User: Which surface of the bacterial CRISPR-associated endoribonuclease Cas2 does this minibinder cover?

The target is MAQRLFHLACYDVAKPRRLKAALKLTRAYATGGQKSVHEIFLTAEERAALLADMALLLDPEEDRFLLLRLDPRSHVYTLGKAMQPADPDYFYVG

The starting binder is SLEELKENLEEELEAIKPFSIETQAIALLALIRYYKRQFKKRGIEFPDYPEDEKYDLEMAEKYRAVLEEAVEKLKEEIKKENQ

The predicted pose of the binder on its target:
Amino acid sequence: MAQRLFHLACYDVAKPRRLKAALKLTRAYATGGQKSVHEIFLTAEERAALLADMALLLDPEEDRFLLLRLDPRSHVYTLGKAMQPADPDYFYVG
Amino acid sequence: SLEELKENLEEELEAIKPFSIETQAIALLALIRYYKRQFKKRGIEFPDYPEDEKYDLEMAEKYRAVLEEAVEKLKEEIKKENQ
């Protein structure tokens, strides 16, 4: 059985249609949270699927998405405006 | 390790900065709840924080300050381990 790990999903989505879709997508996995921040338990496969679907959904020029894997080690996954070019490890503030 | 926990928290605090104030406040409060549990597991006292769930600039600043204080506490604990 693939282990589900704890993540925190954060997003700022500029358009109502994309916001509704983003909310629907994250609620499929969410165990807590409100508004633009959700607590989510994901396997590696579910995480990859979520990131792929979110990348198709979001506008890279207007939207931001951040997925923080908190257990067992922090990893930062970003999409949209939060996907800053060139920094090797994890996200930095622009 | 405590070093990893500290580095992770610092990374997460930086990652949230580009988001709207409302999203930052919500995310910071979620991080507070997570790290409070991590501190408890390790017998480390976590800083006090407001219980109000307000998502404005004032609260985002207060929540960030709490987590920055937690980083300082981790630095102290790391020094103890390295002795």
């Amino acid at each position: 059985m693939a282990q589900r790990l704890f993540h925190l999903a954060c997003y700022d989505v500029a358009k109502p249609r994309r916001l509704k879709a983003a909310l629907k997508l994250t609620r499929a996995y969410a165990t807590g949270g409100q508004k633009s921040v959700h607590e989510i338990f994901l396997t590696a496969e579910e995480r990859a699927a979520l990131l792929a679907d979110m990348a198709l959904l979001l506008d890279p020029e207007e939207d931001r998405f951040l997925l923080l894997r908190l257990d067992p080690r922090s990893h930062v996954y970003t999409l949209g405006k939060a996907m800053q070019p060139a920094d090797p490890d994890y996200f930095y503030v622009g | 390790s405590l070093e990893e926990l500290k580095e992770n928290l610092e990374e997460e605090l930086e990652a949230i900065k580009p988001f709207s104030i409302e999203t930052q406040a919500i995310a910071l409060l979620a991080l507070i709840r997570y790290y409070k549990r991590q501190f408890k597991k390790r017998g480390i006292e976590f800083p006090d924080y407001p219980e109000d769930e307000k998502y404005d600039l004032e609260m985002a600043e207060k929540y960030r300050a709490v987590l920055e204080e937690a980083v300082e506490k981790l630095k102290e604990e790391i020094k103890k381990e390295n002795q």

Advisor: It covers a sheet bearing the target's Leu8, Cys10, Val37, Leu66 and Leu68, plus neighboring loops, mainly using its first two helices and their connecting loop. Everything said here about structures and binding is computed, not measured.

User: The mutated residues I name are the binder's, and their partners are the target's. What about histidine in place of Phe19, a loop residue nestled against Cys10, Tyr11, Asp12 and Arg64 through Leu66, with asparagine in place of Tyr55, which hydrogen-bonds to Gln34?

Advisor: Predicted affinity decreases. His19 hydrogen-bonds to Asp12 but loses Tyr11 and Phe65, while Asn55 only grazes Gln34. Either loss could be responsible.

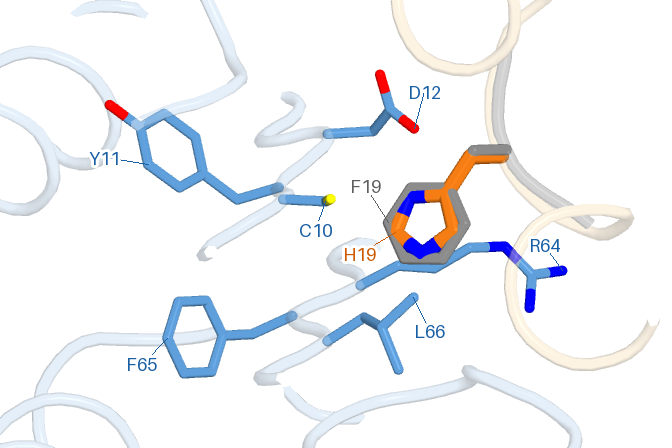
Histidine in place of Phe19 near Cys10, Asp12 and Leu66, with old side chains gray, new ones orange and target residues blue. Each close-up shows one of several predicted models, with close polar atoms joined by dashes; only those that persist from model to model count as bonds in the text.

User: Next is leucine in place of Lys17, which has no lasting partner, and threonine in place of Tyr34, which lies against Phe6 and hydrogen-bonds to Asp71 and Leu70's backbone.

Advisor: This variant is inferior by the score. Leu17 stays out of contact, and Thr34 touches only Leu70, probably being too short for tyrosine's hydrogen bonds.

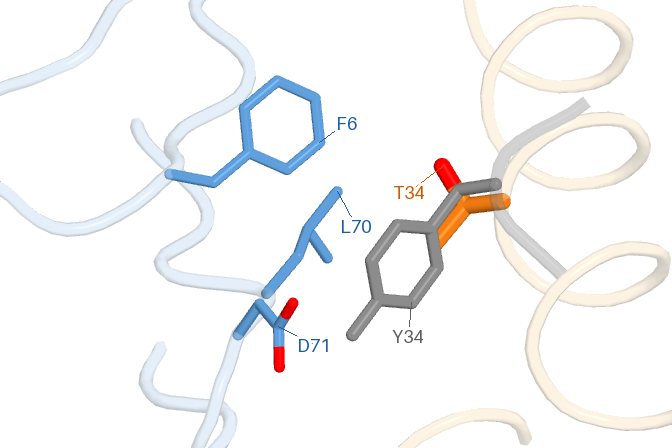
Threonine in place of Tyr34, beside Phe6, Leu70 and Asp71.

User: How about glycine in place of Asn8, which rests on Ser74, and glutamine in place of Arg37, which brushes Phe6?

Advisor: The pair is predicted to be helpful and becomes the current lead. Both positions now make little or no contact, while the binder's Glu4 gains packing on the target's Arg73. Neither mutation can be credited separately.

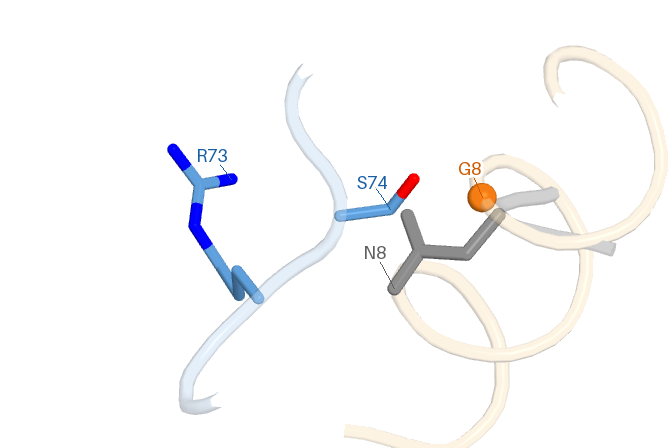
Glycine in place of Asn8, near Arg73 and Ser74.

User: And lysine in place of Glu12, which lies across Leu68 and Leu70 and hydrogen-bonds to Ser74?

Advisor: It is predicted to be harmful. Lys12 keeps those contacts and adds a hydrogen bond to Arg69's backbone, but binder Glu4, Glu22 and Leu31 each lose some packing. Positive charge may sit poorly near the target's arginines.

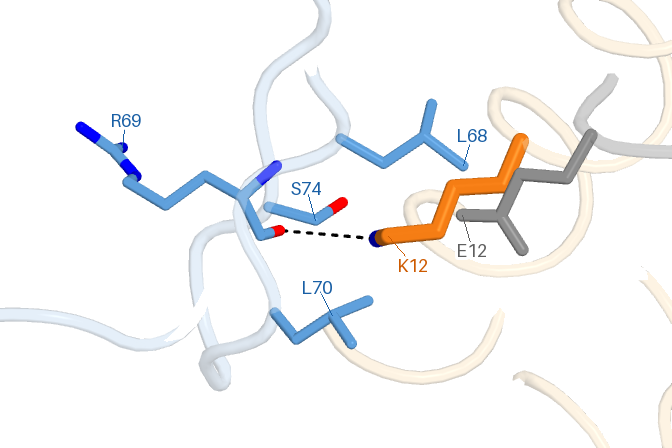
Lysine in place of Glu12, with Leu68, Arg69, Leu70 and Ser74.

User: What of glutamate in place of Phe19, in its niche by Cys10 and Leu66, with valine in place of Ala30, which touches Leu8?

Advisor: Predicted affinity decreases sharply, and no reliable complex emerges. Burying a carboxylate near the target's Asp12 is plausibly costly, though valine may contribute.

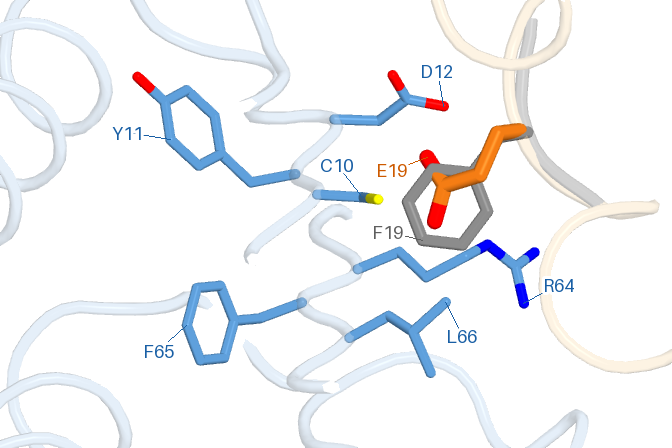
Glutamate in place of Phe19, overlaid on the earlier pose near Cys10, Asp12 and Leu66.

User: Take the opposite charge in that niche: arginine in place of Phe19, alone.

Advisor: That is far inferior by the score, with the binder's placement uncertain. The site seems to need a nonpolar ring, even with the target's acidic Asp12 nearby.

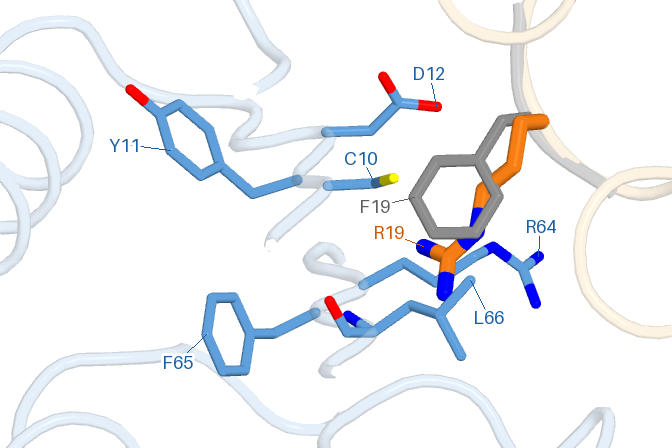
Arginine in place of Phe19, overlaid on the earlier pose near Asp12, Arg64 and Leu66.

User: Consider glutamine in place of Glu22, which forms a salt bridge with Lys35, and methionine in place of Tyr34, the partner of Phe6, Leu70 and Asp71.

Advisor: Together they are predicted to be very harmful. Gln22 still touches Lys35, and Met34 touches Phe6 and Leu70, but the salt bridge and both hydrogen bonds vanish. Packing alone apparently cannot compensate.

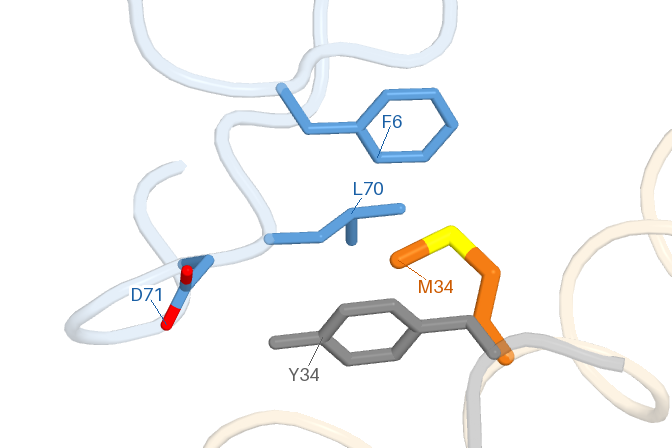
Methionine in place of Tyr34, beside Phe6, Leu70 and Asp71.

User: Suppose we put arginine in place of Glu22, opposite Lys35, and lysine in place of Leu31, which sits on Leu8 and Leu70.

Advisor: Predicted affinity decreases greatly, leaving no trustworthy arrangement. Arg22 would face a like charge, and Lys31 would bring charge among leucines; either could be disruptive.

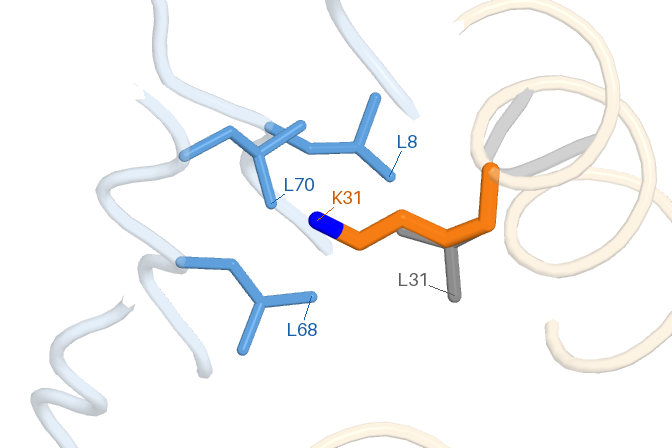
Lysine in place of Leu31, overlaid on the earlier pose near Leu8, Leu68 and Leu70.

User: What about glutamine in place of both Ala30 and Leu31, which share Leu8?

Advisor: By the score, this is inferior. Gln30 retains Leu8, but Gln31 merely skims Leu8 and Leu68, and binder Tyr34 loses Asp71. Polar amides probably suit this greasy patch poorly.

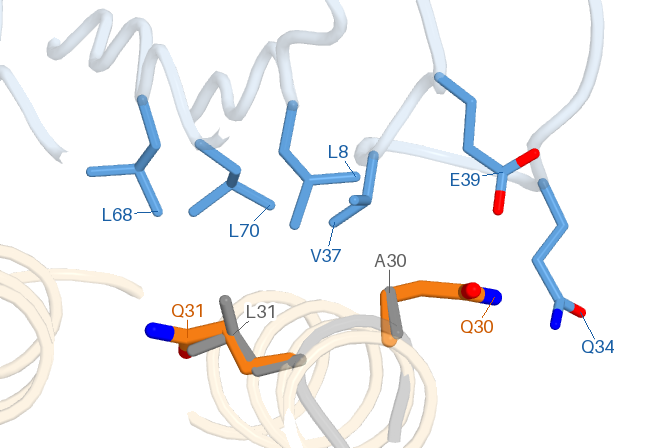
Glutamine in place of Ala30 and Leu31, near Leu8, Val37, Leu68 and Leu70.

User: Now leucine in place of Pro18, which contacts Arg64, and tryptophan in place of Leu31, over Leu8 and Leu70?

Advisor: The combination is predicted to be severely harmful, and no dependable binding geometry appears. Tryptophan may be too bulky, although losing proline could also alter the loop.

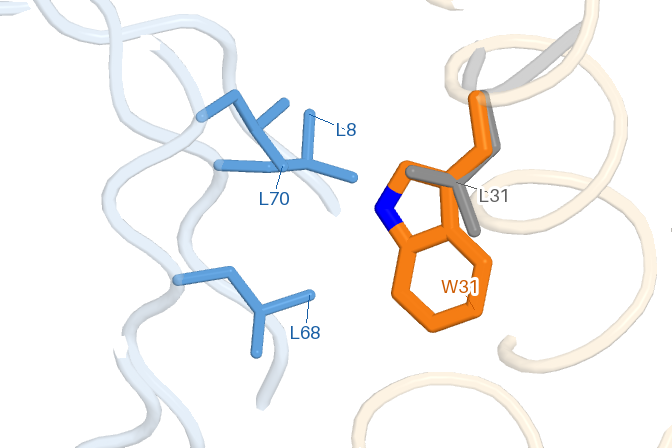
Tryptophan in place of Leu31, with Leu8, Leu68 and Leu70.

User: How does isoleucine in place of Ala70 fare? That third-helix residue has no regular target contact.

Advisor: Predicted affinity increases, making this the current lead. Ile70 is also away from the target, so contacts do not explain the gain.

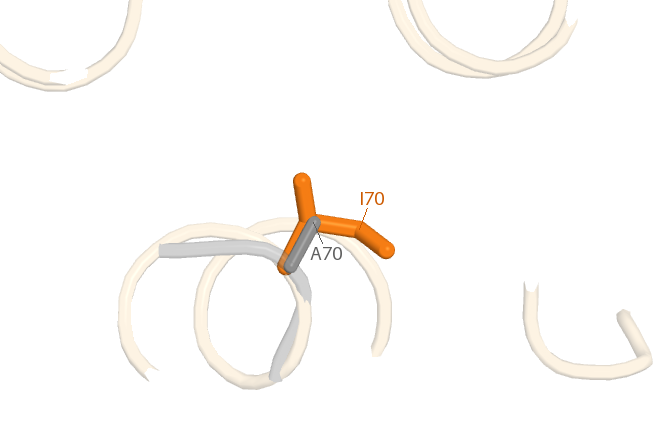
Isoleucine in place of Ala70, with no target residue close enough to show.

User: Next come aspartate in place of Glu11, which grazes Val76 and Tyr90, and isoleucine in place of Ala27, which grazes Leu8, Cys10 and Val37.

Advisor: The variant is inferior by the score. Asp11 just brushes Val76. Ile27 packs against Cys10 and Val37, but binder Ser20 and Thr23 each lose a hydrogen bond, perhaps because the added bulk shifts the helix.

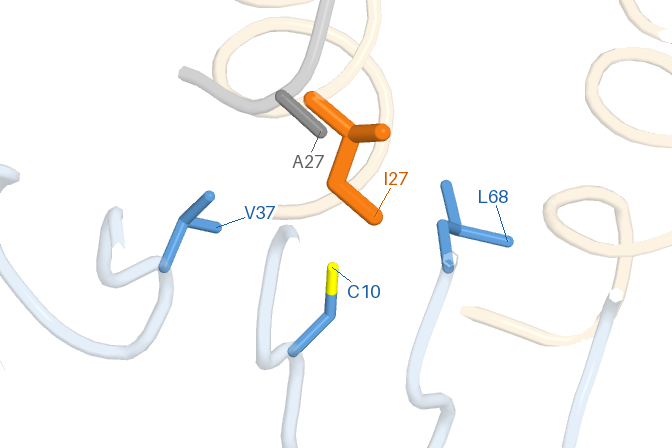
Isoleucine in place of Ala27, near Cys10, Val37 and Leu68.

User: And serine in place of Phe19, by Cys10 and Leu66, with leucine in place of Ala27, just short of Val37?

Advisor: A large decrease in predicted affinity follows, without a credible docked structure. Serine would leave the ring's niche empty, and leucine may crowd the sheet.

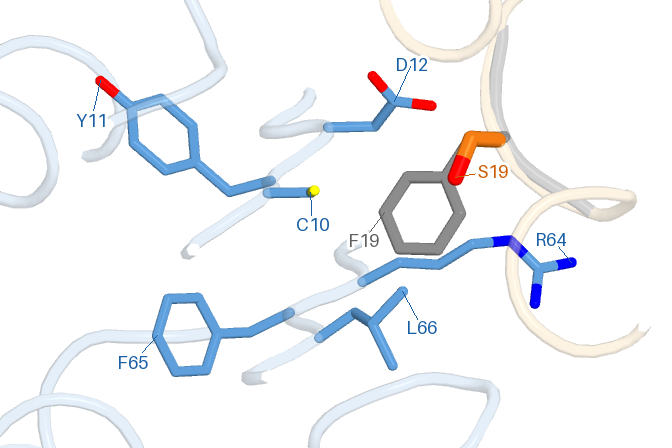
Serine in place of Phe19, overlaid on the earlier pose near Cys10, Asp12 and Leu66.

User: What happens with threonine in place of Glu22, the partner of Lys35, and phenylalanine in place of Leu31, on Leu8 and Leu70?

Advisor: It is much inferior by the score. Thr22 loses contact, Phe31 trades Leu70 for Leu68, and binder Tyr34 loses its hydrogen bond to Asp71. Both lost charge pairing and altered fit may matter.

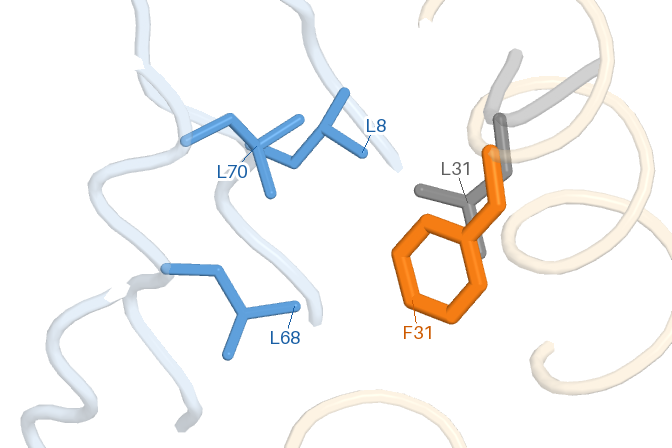
Phenylalanine in place of Leu31, among Leu8, Leu68 and Leu70.

User: What about just arginine in place of Tyr34, which hydrogen-bonds to Asp71 and Leu70's backbone?

Advisor: This is predicted to be harmful. Arg34 forms a salt bridge with Asp71 and touches Phe6 and Leu70, but the backbone bond disappears. Tyrosine's rigid ring and hydroxyl seem to fit better.

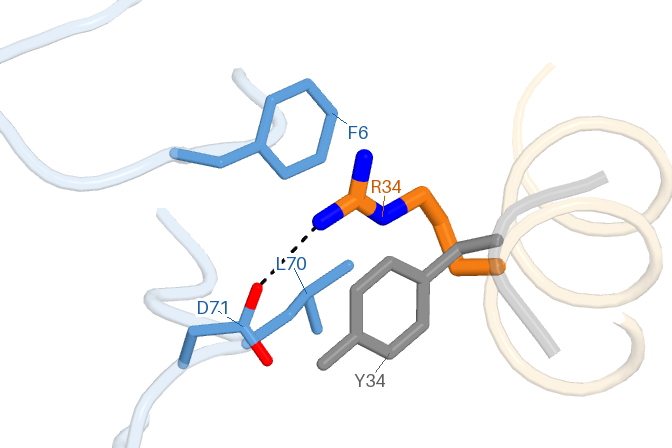
Arginine in place of Tyr34, beside Phe6, Leu70 and Asp71.

User: Consider aspartate in place of Pro18, which touches Arg64, and valine in place of Thr23, which hydrogen-bonds to Asp12 and Ser36.

Advisor: The result is superior by the score and becomes the current lead. Asp18 keeps a backbone hydrogen bond to Arg64, Val23 trades its polar bonds for packing on Val37, and binder Glu11 and Glu14 reach the target's Pro85. Nonpolar packing or negative charge near Arg64 could explain it.

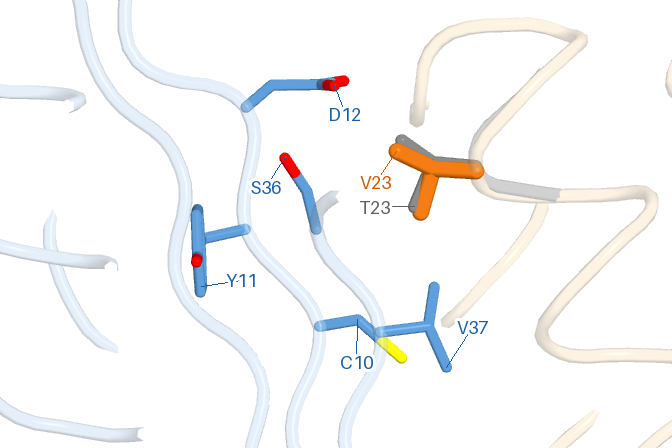
Valine in place of Thr23, near Asp12, Ser36 and Val37.

User: How about serine in place of Glu12, on Leu68, Leu70 and Ser74, with threonine in place of Tyr34, on Phe6, Leu70 and Asp71?

Advisor: Predicted affinity decreases steeply. Ser12 retains only Leu68, Thr34 packs without hydrogen bonding, and contacts with the target's Pro85 disappear. Both replacements probably lack reach.

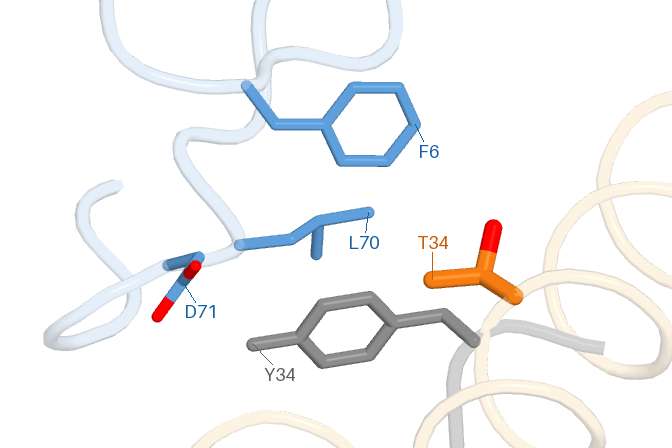
Threonine in place of Tyr34, with Phe6, Leu70 and Asp71.

User: And phenylalanine in place of Ala30, which rests on Leu8?

Advisor: The mutation is predicted to be harmful. Phe30 adds Gly33, Val37 and Glu39, but the binder loses contact with the target's Ala82 and Pro85, suggesting that the ring nudges it out of position.

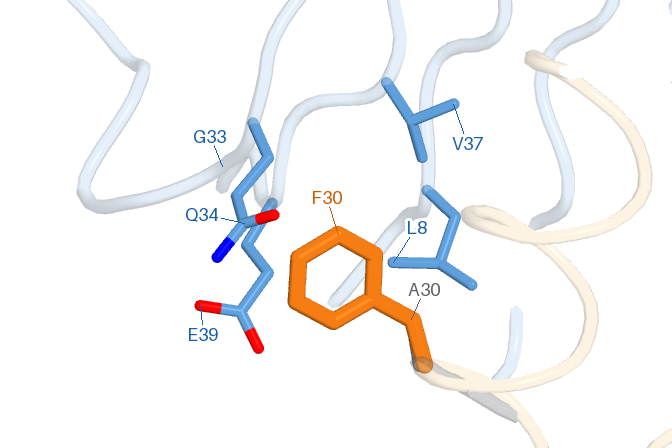
Phenylalanine in place of Ala30, near Leu8, Gly33, Val37 and Glu39.

User: Which design comes out best, and what does this target want?

Advisor: The best carries Gly8, Asp18, Val23, Gln37 and Ile70. It is far superior to the start by the score, with a confidently predicted interface.

Its sequence is SLEELKEGLEEELEAIKDFSIEVQAIALLALIRYYKQQFKKRGIEFPDYPEDEKYDLEMAEKYRAVLEEIVEKLKEEIKKENQ

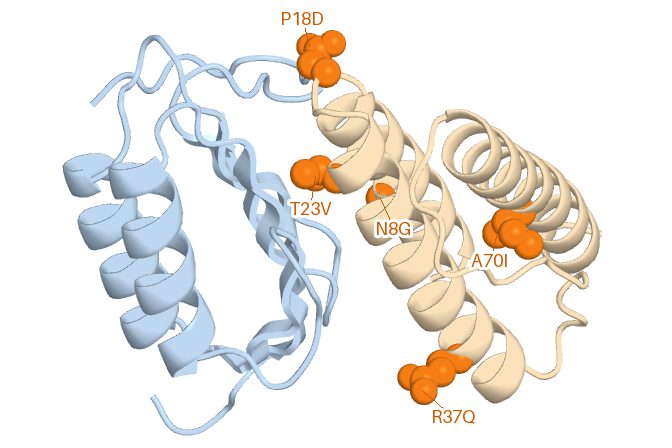
The final complex, with the target pale blue, the binder pale orange and changed side chains as orange spheres.

The predictions favor a nonpolar ring at binder position 19, against the target's Cys10 and Leu66, and tyrosine at 34, bonding to Asp71 and Leu70's backbone. They favor glutamate at 12, by Ser74, and a small residue at 30, over Leu8. Evidence from paired mutations also supports glutamate at 22 facing Lys35, leucine at 31 over Leu8 and Leu70, alanine at 27, and aspartate at 18 together with valine at 23. They disfavor charge at 19, polar or aromatic replacements at 31, and extra bulk against the sheet, even when it adds contacts.